The binder, an antibody Fv, covered a mostly helical face of a bacterial plasmid stabilization system protein. That surface combined a patch of aliphatic and aromatic side chains with several acidic and basic ones.

Target sequence: MHVKWLRTALKNLDDELEYIAREDHELAVKIYAHIQDAVDNLKQFPDSSRPGRIFGTRELVISRYNYLIPYRVREDVVEILRVFHTSRKQPIKW

Starting design: VH: QVQLQESGPGLVKPSETLSLTCTVSGFSVSDHSLHWVRQAPGKGLEWLGVIIYNGITAYNTPFTSRLTISVDTSKNQFSLKLSSVTAADTAVYYCARRELAALQHWGQGTLVTVSS VL: EIVLTQSPDFQSVTPKEKVTITCRASQSVGDYLHWYQQKPDQSPKLLIKHASELESGIPSRFSGSGSGTDFTLTINSLEAEDAATYYCQQSESAPNTFGQGTKLEIK

Modelled complex:
Amino acid sequence: MHVKWLRTALKNLDDELEYIAREDHELAVKIYAHIQDAVDNLKQFPDSSRPGRIFGTRELVISRYNYLIPYRVREDVVEILRVFHTSRKQPIKW
Amino acid sequence: QVQLQESGPGLVKPSETLSLTCTVSGFSVSDHSLHWVRQAPGKGLEWLGVIIYNGITAYNTPFTSRLTISVDTSKNQFSLKLSSVTAADTAVYYCARRELAALQHWGQGTLVTVSS
Amino acid sequence: EIVLTQSPDFQSVTPKEKVTITCRASQSVGDYLHWYQQKPDQSPKLLIKHASELESGIPSRFSGSGSGTDFTLTINSLEAEDAATYYCQQSESAPNTFGQGTKLEIK
Repeated sequence: MHVKWLRTALKNLDDELEYIAREDHELAVKIYAHIQDAVDNLKQFPDSSRPGRIFGTRELVISRYNYLIPYRVREDVVEILRVFHTSRKQPIKW
Repeated sequence: QVQLQESGPGLVKPSETLSLTCTVSGFSVSDHSLHWVRQAPGKGLEWLGVIIYNGITAYNTPFTSRLTISVDTSKNQFSLKLSSVTAADTAVYYCARRELAALQHWGQGTLVTVSS
Repeated sequence: EIVLTQSPDFQSVTPKEKVTITCRASQSVGDYLHWYQQKPDQSPKLLIKHASELESGIPSRFSGSGSGTDFTLTINSLEAEDAATYYCQQSESAPNTFGQGTKLEIK
């Protein structure tokens, strides 16, 4: 089981980390580390997260930093679809 | 299989810049947090800094003015530059990769001696 | 910066005995505390992550406990190959500091 980040998820992540790093590089690194650890845990426990709002997806919640990460499992791959910050309005459709 | 290997000059003159490269295989430098750690002879481990996939860095406080960590995705390498070195910078330098919160993968280390 | 203080700095130990090494953090690191073993002329080797999770391939005589600020590495029934220097490290925040090390020798 391995993880694949879709291009849109990587852009979400880049935008979040660069926004944070404008004020605090250490915080950006720390948040990335927590996100990466949570995503890596999906390699062993791909079904551990709550069902997502879109059929066939699940949502990884990182409540410490207010992130929500929709993903889906395709064969032997965990596909990371988006990275949303829960304090901001999310797109209804994505 | 994950591998990391440090390379660079073993001898650097005082006041010059120490420059090291870590070449990795079995993974992409763009997928992980990458660290530098050093150890002076007979001393403990000293964390130097980290770079993440998009170039964001964090450095240990004593090194913020002298240390630069960078990544070259085309060569699958990341690098360390430490300016204005003194004998106190003589150490074995390690590159390491973070996995599940800890530094799980380490290079073999390379000794850098700062001497005239 | 979070300072990690290990105790003892050095210990000479008889084989088959139980060894306890402590690590105290200057502020809470939750369970983001890891233990490494380093033998002479070798790179550090991860033993325990997240305070108590034994790394794959590490003998079961090694164990870790604690959370917050006080942590313990225990070696049950010490073996000769365990002679090494042991380090704790925190990854709660940068800088990801190491303890000063604990050197174990065999009597």

HC and LC denote the binder's heavy and light chains, each numbered sequentially. Every structure and every shift in binding came from computation, and none was checked by experiment.

At the start, HC Y53 and I56 in CDR-H2 lay along the target from L13 to Y32. HC R98 in CDR-H3 formed a salt bridge with target D37, and LC E92 paired with target K30 and R64.

## Variant 1

In predicted binding, HC S33->F, Y53->T and Y59->K made the binder far inferior to the starting design. No reliable complex emerged, so the new contacts were unknown. HC Y53 had rested against target L13, D14, L17 and Y32, a span that threonine probably could not cover, but the mutations were not separated. The starting design stayed.

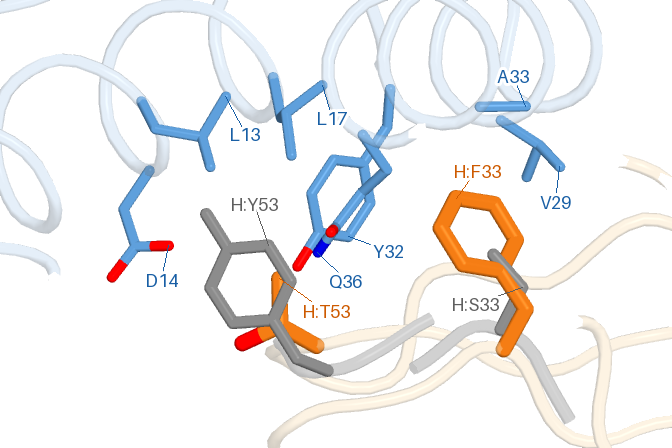
HC Y53->T and S33->F near target L13, D14, L17 and Y32, with old side chains gray, new ones orange and target residues blue. In every panel, a dashed line is a polar contact in that particular model; the text goes by what most predictions agree on, which may be fewer bonds.

## Variant 2

The computed outcome of HC V50->P, HC I56->T and LC Y32->S was essentially no change. The binder sat differently, however. HC V50 had touched target V29 and HC I56 the patch from target L17 to A28, whereas both replacements met target F45. The tie therefore said little about the original site, and the mutations were dropped.

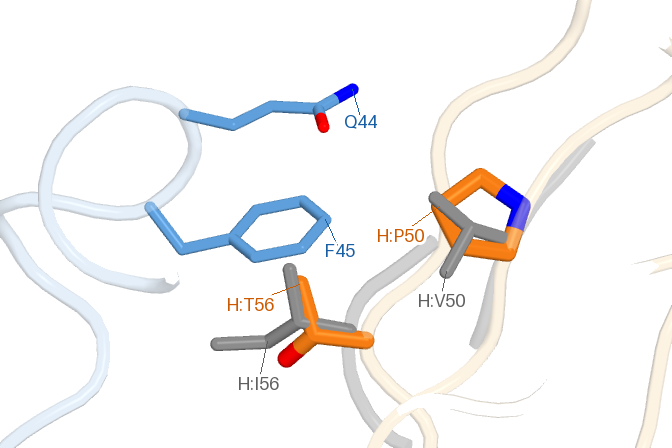
HC I56->T and V50->P near target Q44 and F45, with the old binder laid onto the new pose.

## Variant 3

Taken alone, HC S33->L was predicted to bind far more tightly than the starting design. In CDR-H1, serine had only grazed target Y32, while leucine packed against target Y32, A33 and Q36. The larger nonpolar side chain probably filled a gap beside the helix, outweighing the loss of CDR-H2 contacts with target V29. This became the best design so far.

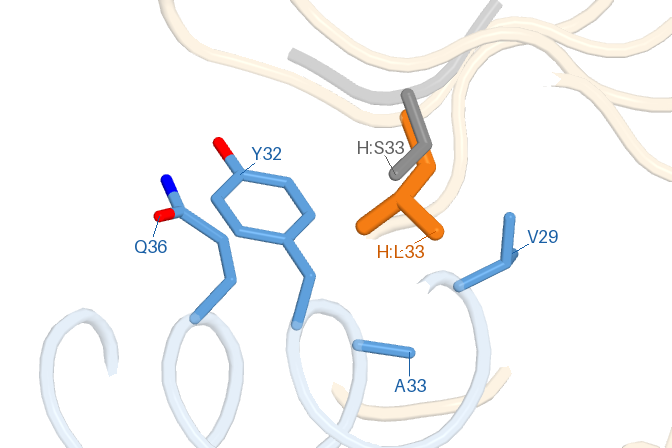
HC S33->L with target V29, Y32, A33 and Q36.

## Variant 4

The mutant carrying HC E99->Y, HC L100->N and LC P95->L was expected to bind more avidly than the best design so far. HC E99 and LC P95 had made no lasting contact, but HC Y99 lay against target D40 and K43, and LC L95 reached target E26. HC position 100 traded packing on target D37 for a backbone hydrogen bond to target D40.

Removing a glutamate near these aspartates may also have helped, though no mutation could be credited alone. All three were carried forward.

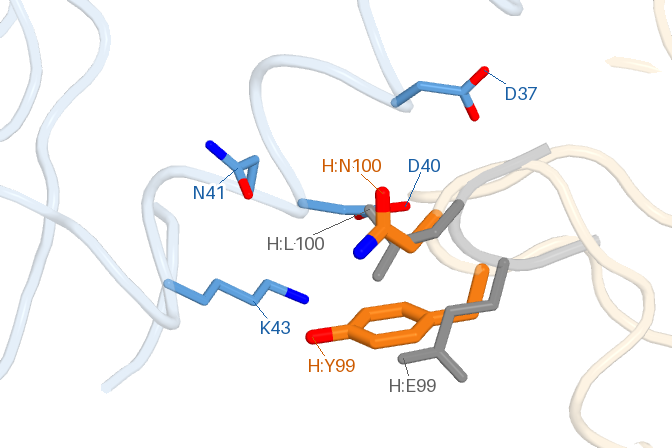
HC L100->N and E99->Y with target D37, D40, N41 and K43.

## Variant 5

Engineered into the best design so far, HC L33->N, I52->Y and Y99->S greatly loosened modelled binding. The binder could not be placed with confidence. HC L33 and I52 had both pressed against target Y32, where a polar amide or a bulkier ring might fit poorly, and HC position 99 gave up the ring that met target D40 and K43. The set was discarded.

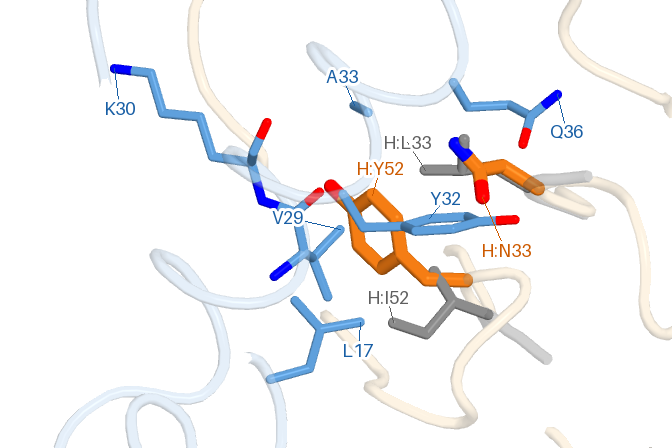
HC L33->N and I52->Y near target V29, Y32, A33 and Q36, with the variant laid onto the earlier pose.

## Variant 6

HC D31->T, A58->F and R98->Y left predicted binding on par with the best design so far, and were not kept. HC Y98 replaced the salt bridge to target D37 with a hydrogen bond and packing against target A33 and D37. HC F58 met target H25 and E26, where alanine had made little contact. The backbone hydrogen bond at HC position 31 moved from target Q36 to Y32. Lost backbone bonds from HC N100 and A101 may have offset the gains.

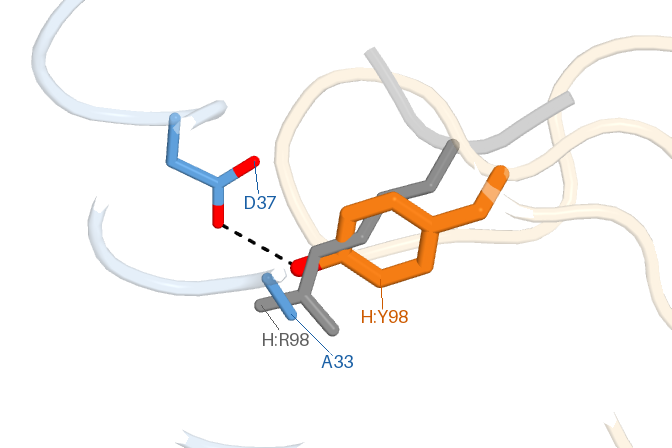
HC R98->Y with target A33 and D37.

## Variant 7

For modelled engagement of the target, HC A101->G brought no real change. Both residues hydrogen-bonded to target D37 through the backbone, which probably made the methyl group dispensable, although LC Y32 lost its packing against target H34. Alanine stayed.

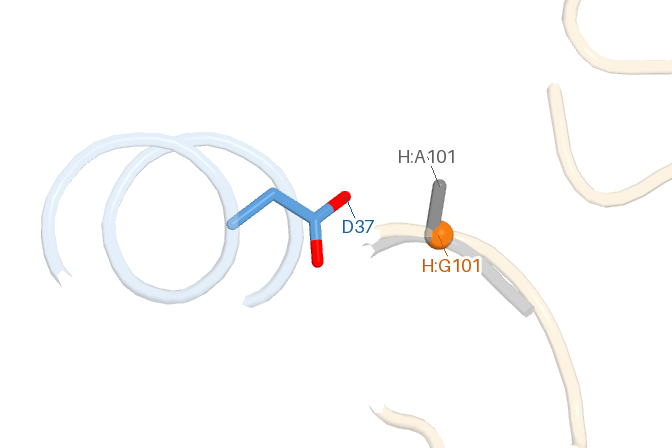
HC A101->G with target D37.

## Variant 8

On its own, the LC Y32->F variant was predicted to bind about as tightly as the best design so far. The CDR-L1 tyrosine had packed against and hydrogen-bonded to target H34. Phenylalanine, lacking the hydroxyl, only brushed target H34 and D37, so that bond apparently contributed little. Tyrosine was retained.

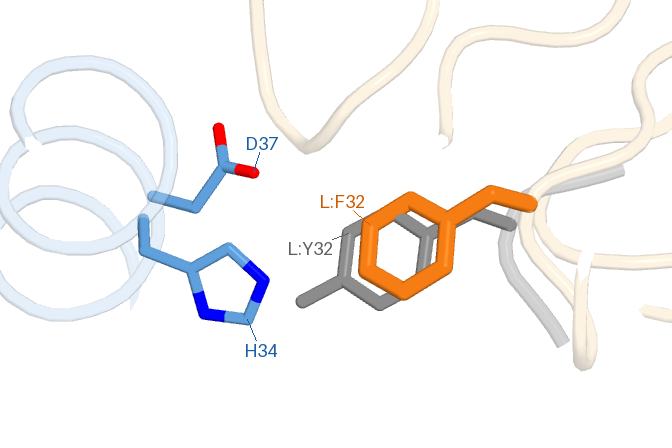
LC Y32->F with target H34 and D37.

## Variant 9

The HC H32->L mutant was expected to bind much as the best design so far did. Histidine had skimmed target Y32, Q36, D40 and K43, and leucine skimmed only target Y32, suggesting a peripheral position. Nearby, HC S30 gained a backbone hydrogen bond to the target while HC D31 lost one. The mutation was set aside.

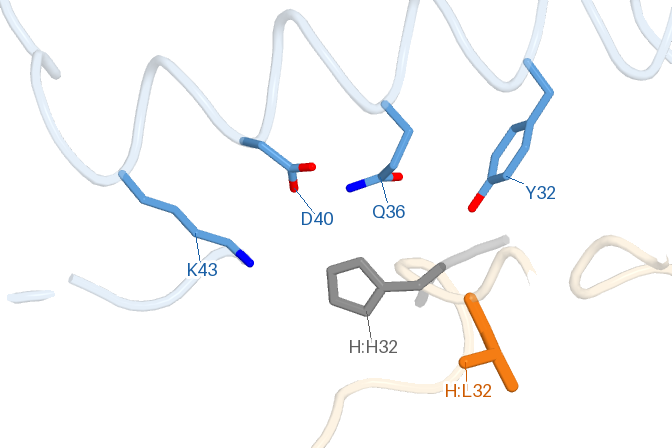
HC H32->L with target Y32, Q36, D40 and K43.

## Variant 10

Introduced together, HC I56->F, N100->L and Q104->D tightened predicted binding relative to the best design so far. HC F56 kept isoleucine's contacts with target L17, A21, H25 and A28 and added target E18. HC L100, the starting residue again, packed against target D40 and N41 in place of a backbone hydrogen bond. HC position 104 stayed clear of the target. Broader packing plausibly explained the joint gain, and all three were carried forward.

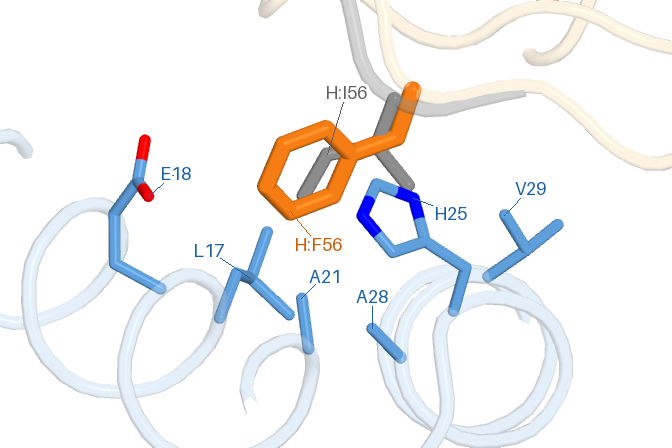
HC I56->F with target L17, E18, A21, H25 and A28.

## Variant 11

In computed binding, HC Y53->H made the binder inferior to the best design so far. Histidine hydrogen-bonded to target D14, as tyrosine had, and also to target Y32. It still lay against the latter but no longer reached target L13 and L17. The polar contacts apparently could not make up for leaving those leucines, and tyrosine stayed.

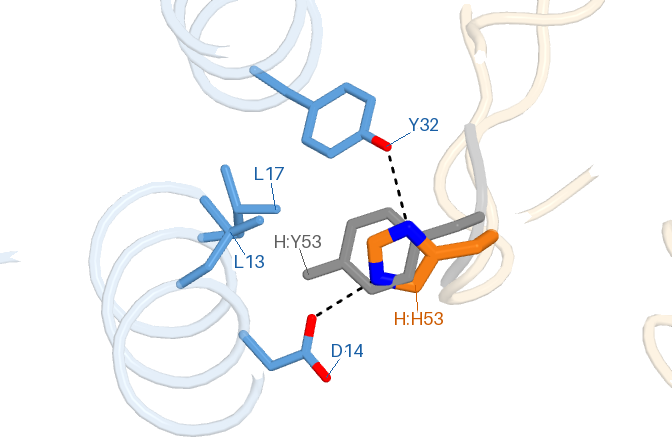
HC Y53->H with target L13, D14, L17 and Y32.

## Variant 12

The predicted outcome of HC L33->N, F56->I and Y99->L was a large loss, and none was kept. No trustworthy pose was obtained. HC L33 had covered target Y32 and A33, HC F56 the patch around target A21, and HC Y99 target D40. Asparagine at HC position 33 was a likely cause, being shared with variant 5, but both variants also replaced HC Y99.

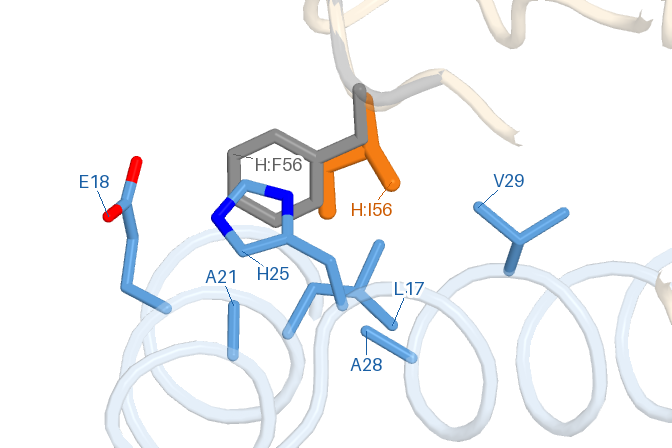
HC F56->I near target L17, E18, A21, H25 and A28, with the variant laid onto the earlier pose.

## Variant 13

The variant with HC T57->S, R98->F and L100->I was modelled as binding far less tightly than the best design so far, and was dropped. HC F98 lost the salt bridge to target D37 and found no stable contact. HC I100 kept target D40 but not N41, while HC position 57 remained marginal.

Since tyrosine at HC position 98 had been tolerated in variant 6, target D37 may need a polar partner there, though neither variant isolated that position.

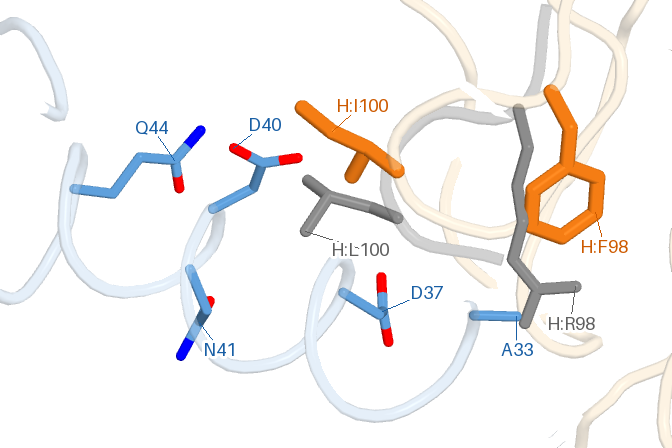
HC L100->I and R98->F with target A33, D37, D40 and N41.

## Variant 14

The mutant combining HC F56->I, HC A101->G and LC L95->K was expected to bind about as well as the best design so far, and was not adopted. HC I56 lost target E18 but held the rest of its patch, and HC G101 kept the backbone bond to target D37. LC K95 still packed against target E26 and added a salt bridge to it. Either that bridge compensated for the smaller HC side chain, or both changes mattered little.

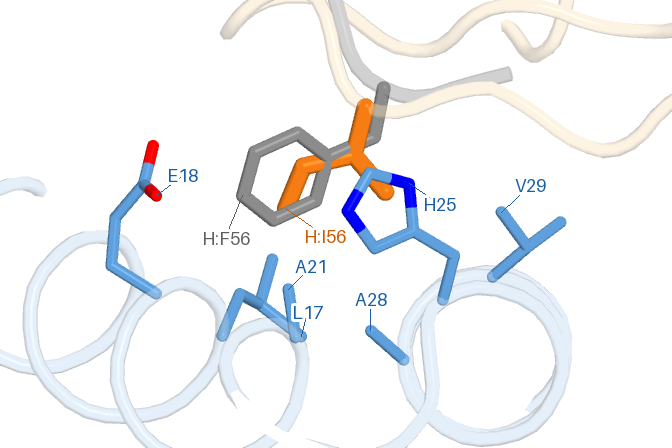
HC F56->I with target L17, E18, A21, H25 and A28.

## Variant 15

Placed in the best design so far, HC Y53->K loosened predicted binding and was rejected. Lysine turned the hydrogen bond with target D14 into a salt bridge but gave up the ring's packing against target L13, L17 and Y32. As with histidine, satisfying the aspartate seemed insufficient without the nonpolar contact.

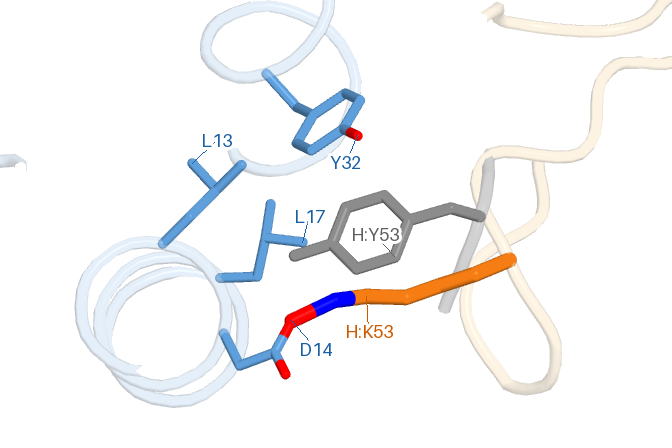
HC Y53->K with target L13, D14, L17 and Y32.

## The best design and what the target favored

Variant 10 was the best overall, with a confidently modelled interface and predicted binding far better than at the start. Its net mutations were HC S33->L, I56->F, E99->Y and Q104->D, plus LC P95->L.

Final design: VH: QVQLQESGPGLVKPSETLSLTCTVSGFSVSDHLLHWVRQAPGKGLEWLGVIIYNGFTAYNTPFTSRLTISVDTSKNQFSLKLSSVTAADTAVYYCARRYLAALDHWGQGTLVTVSS VL: EIVLTQSPDFQSVTPKEKVTITCRASQSVGDYLHWYQQKPDQSPKLLIKHASELESGIPSRFSGSGSGTDFTLTINSLEAEDAATYYCQQSESALNTFGQGTKLEIK

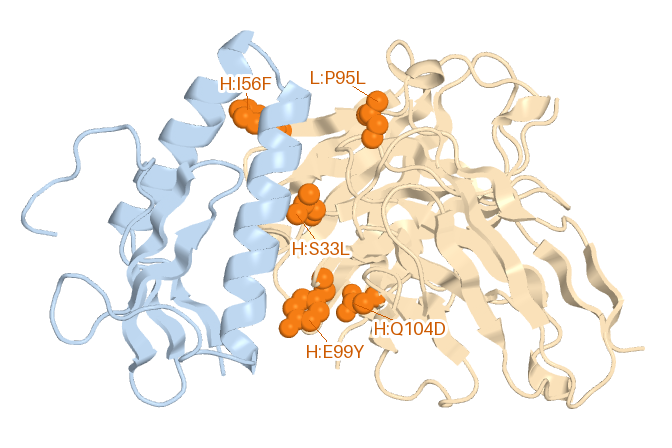
The whole final complex, with the target pale blue, the binder pale orange and side chains that differ from the start as orange spheres.

The predictions favored nonpolar coverage of the helical face, with polar partners for its aspartates. The clearest evidence supported leucine at HC position 33, against target Y32 and A33, and tyrosine at HC position 53, covering target L13, L17 and Y32 while bonding to target D14.

Combined mutations suggested a large hydrophobic residue, phenylalanine or isoleucine, at HC position 56, and arginine or tyrosine at HC position 98 to engage target D37. HC Y99 and L100 around target D40, and LC L95 at target E26, belonged to favorable sets but were never tested alone. HC positions 32 and 101 and LC position 32 tolerated the substitutions tried.

The predictions argued against serine or asparagine at HC position 33, more tentatively against phenylalanine at HC position 33 or 98, and against trading the packing of HC Y53 for extra polar bonds.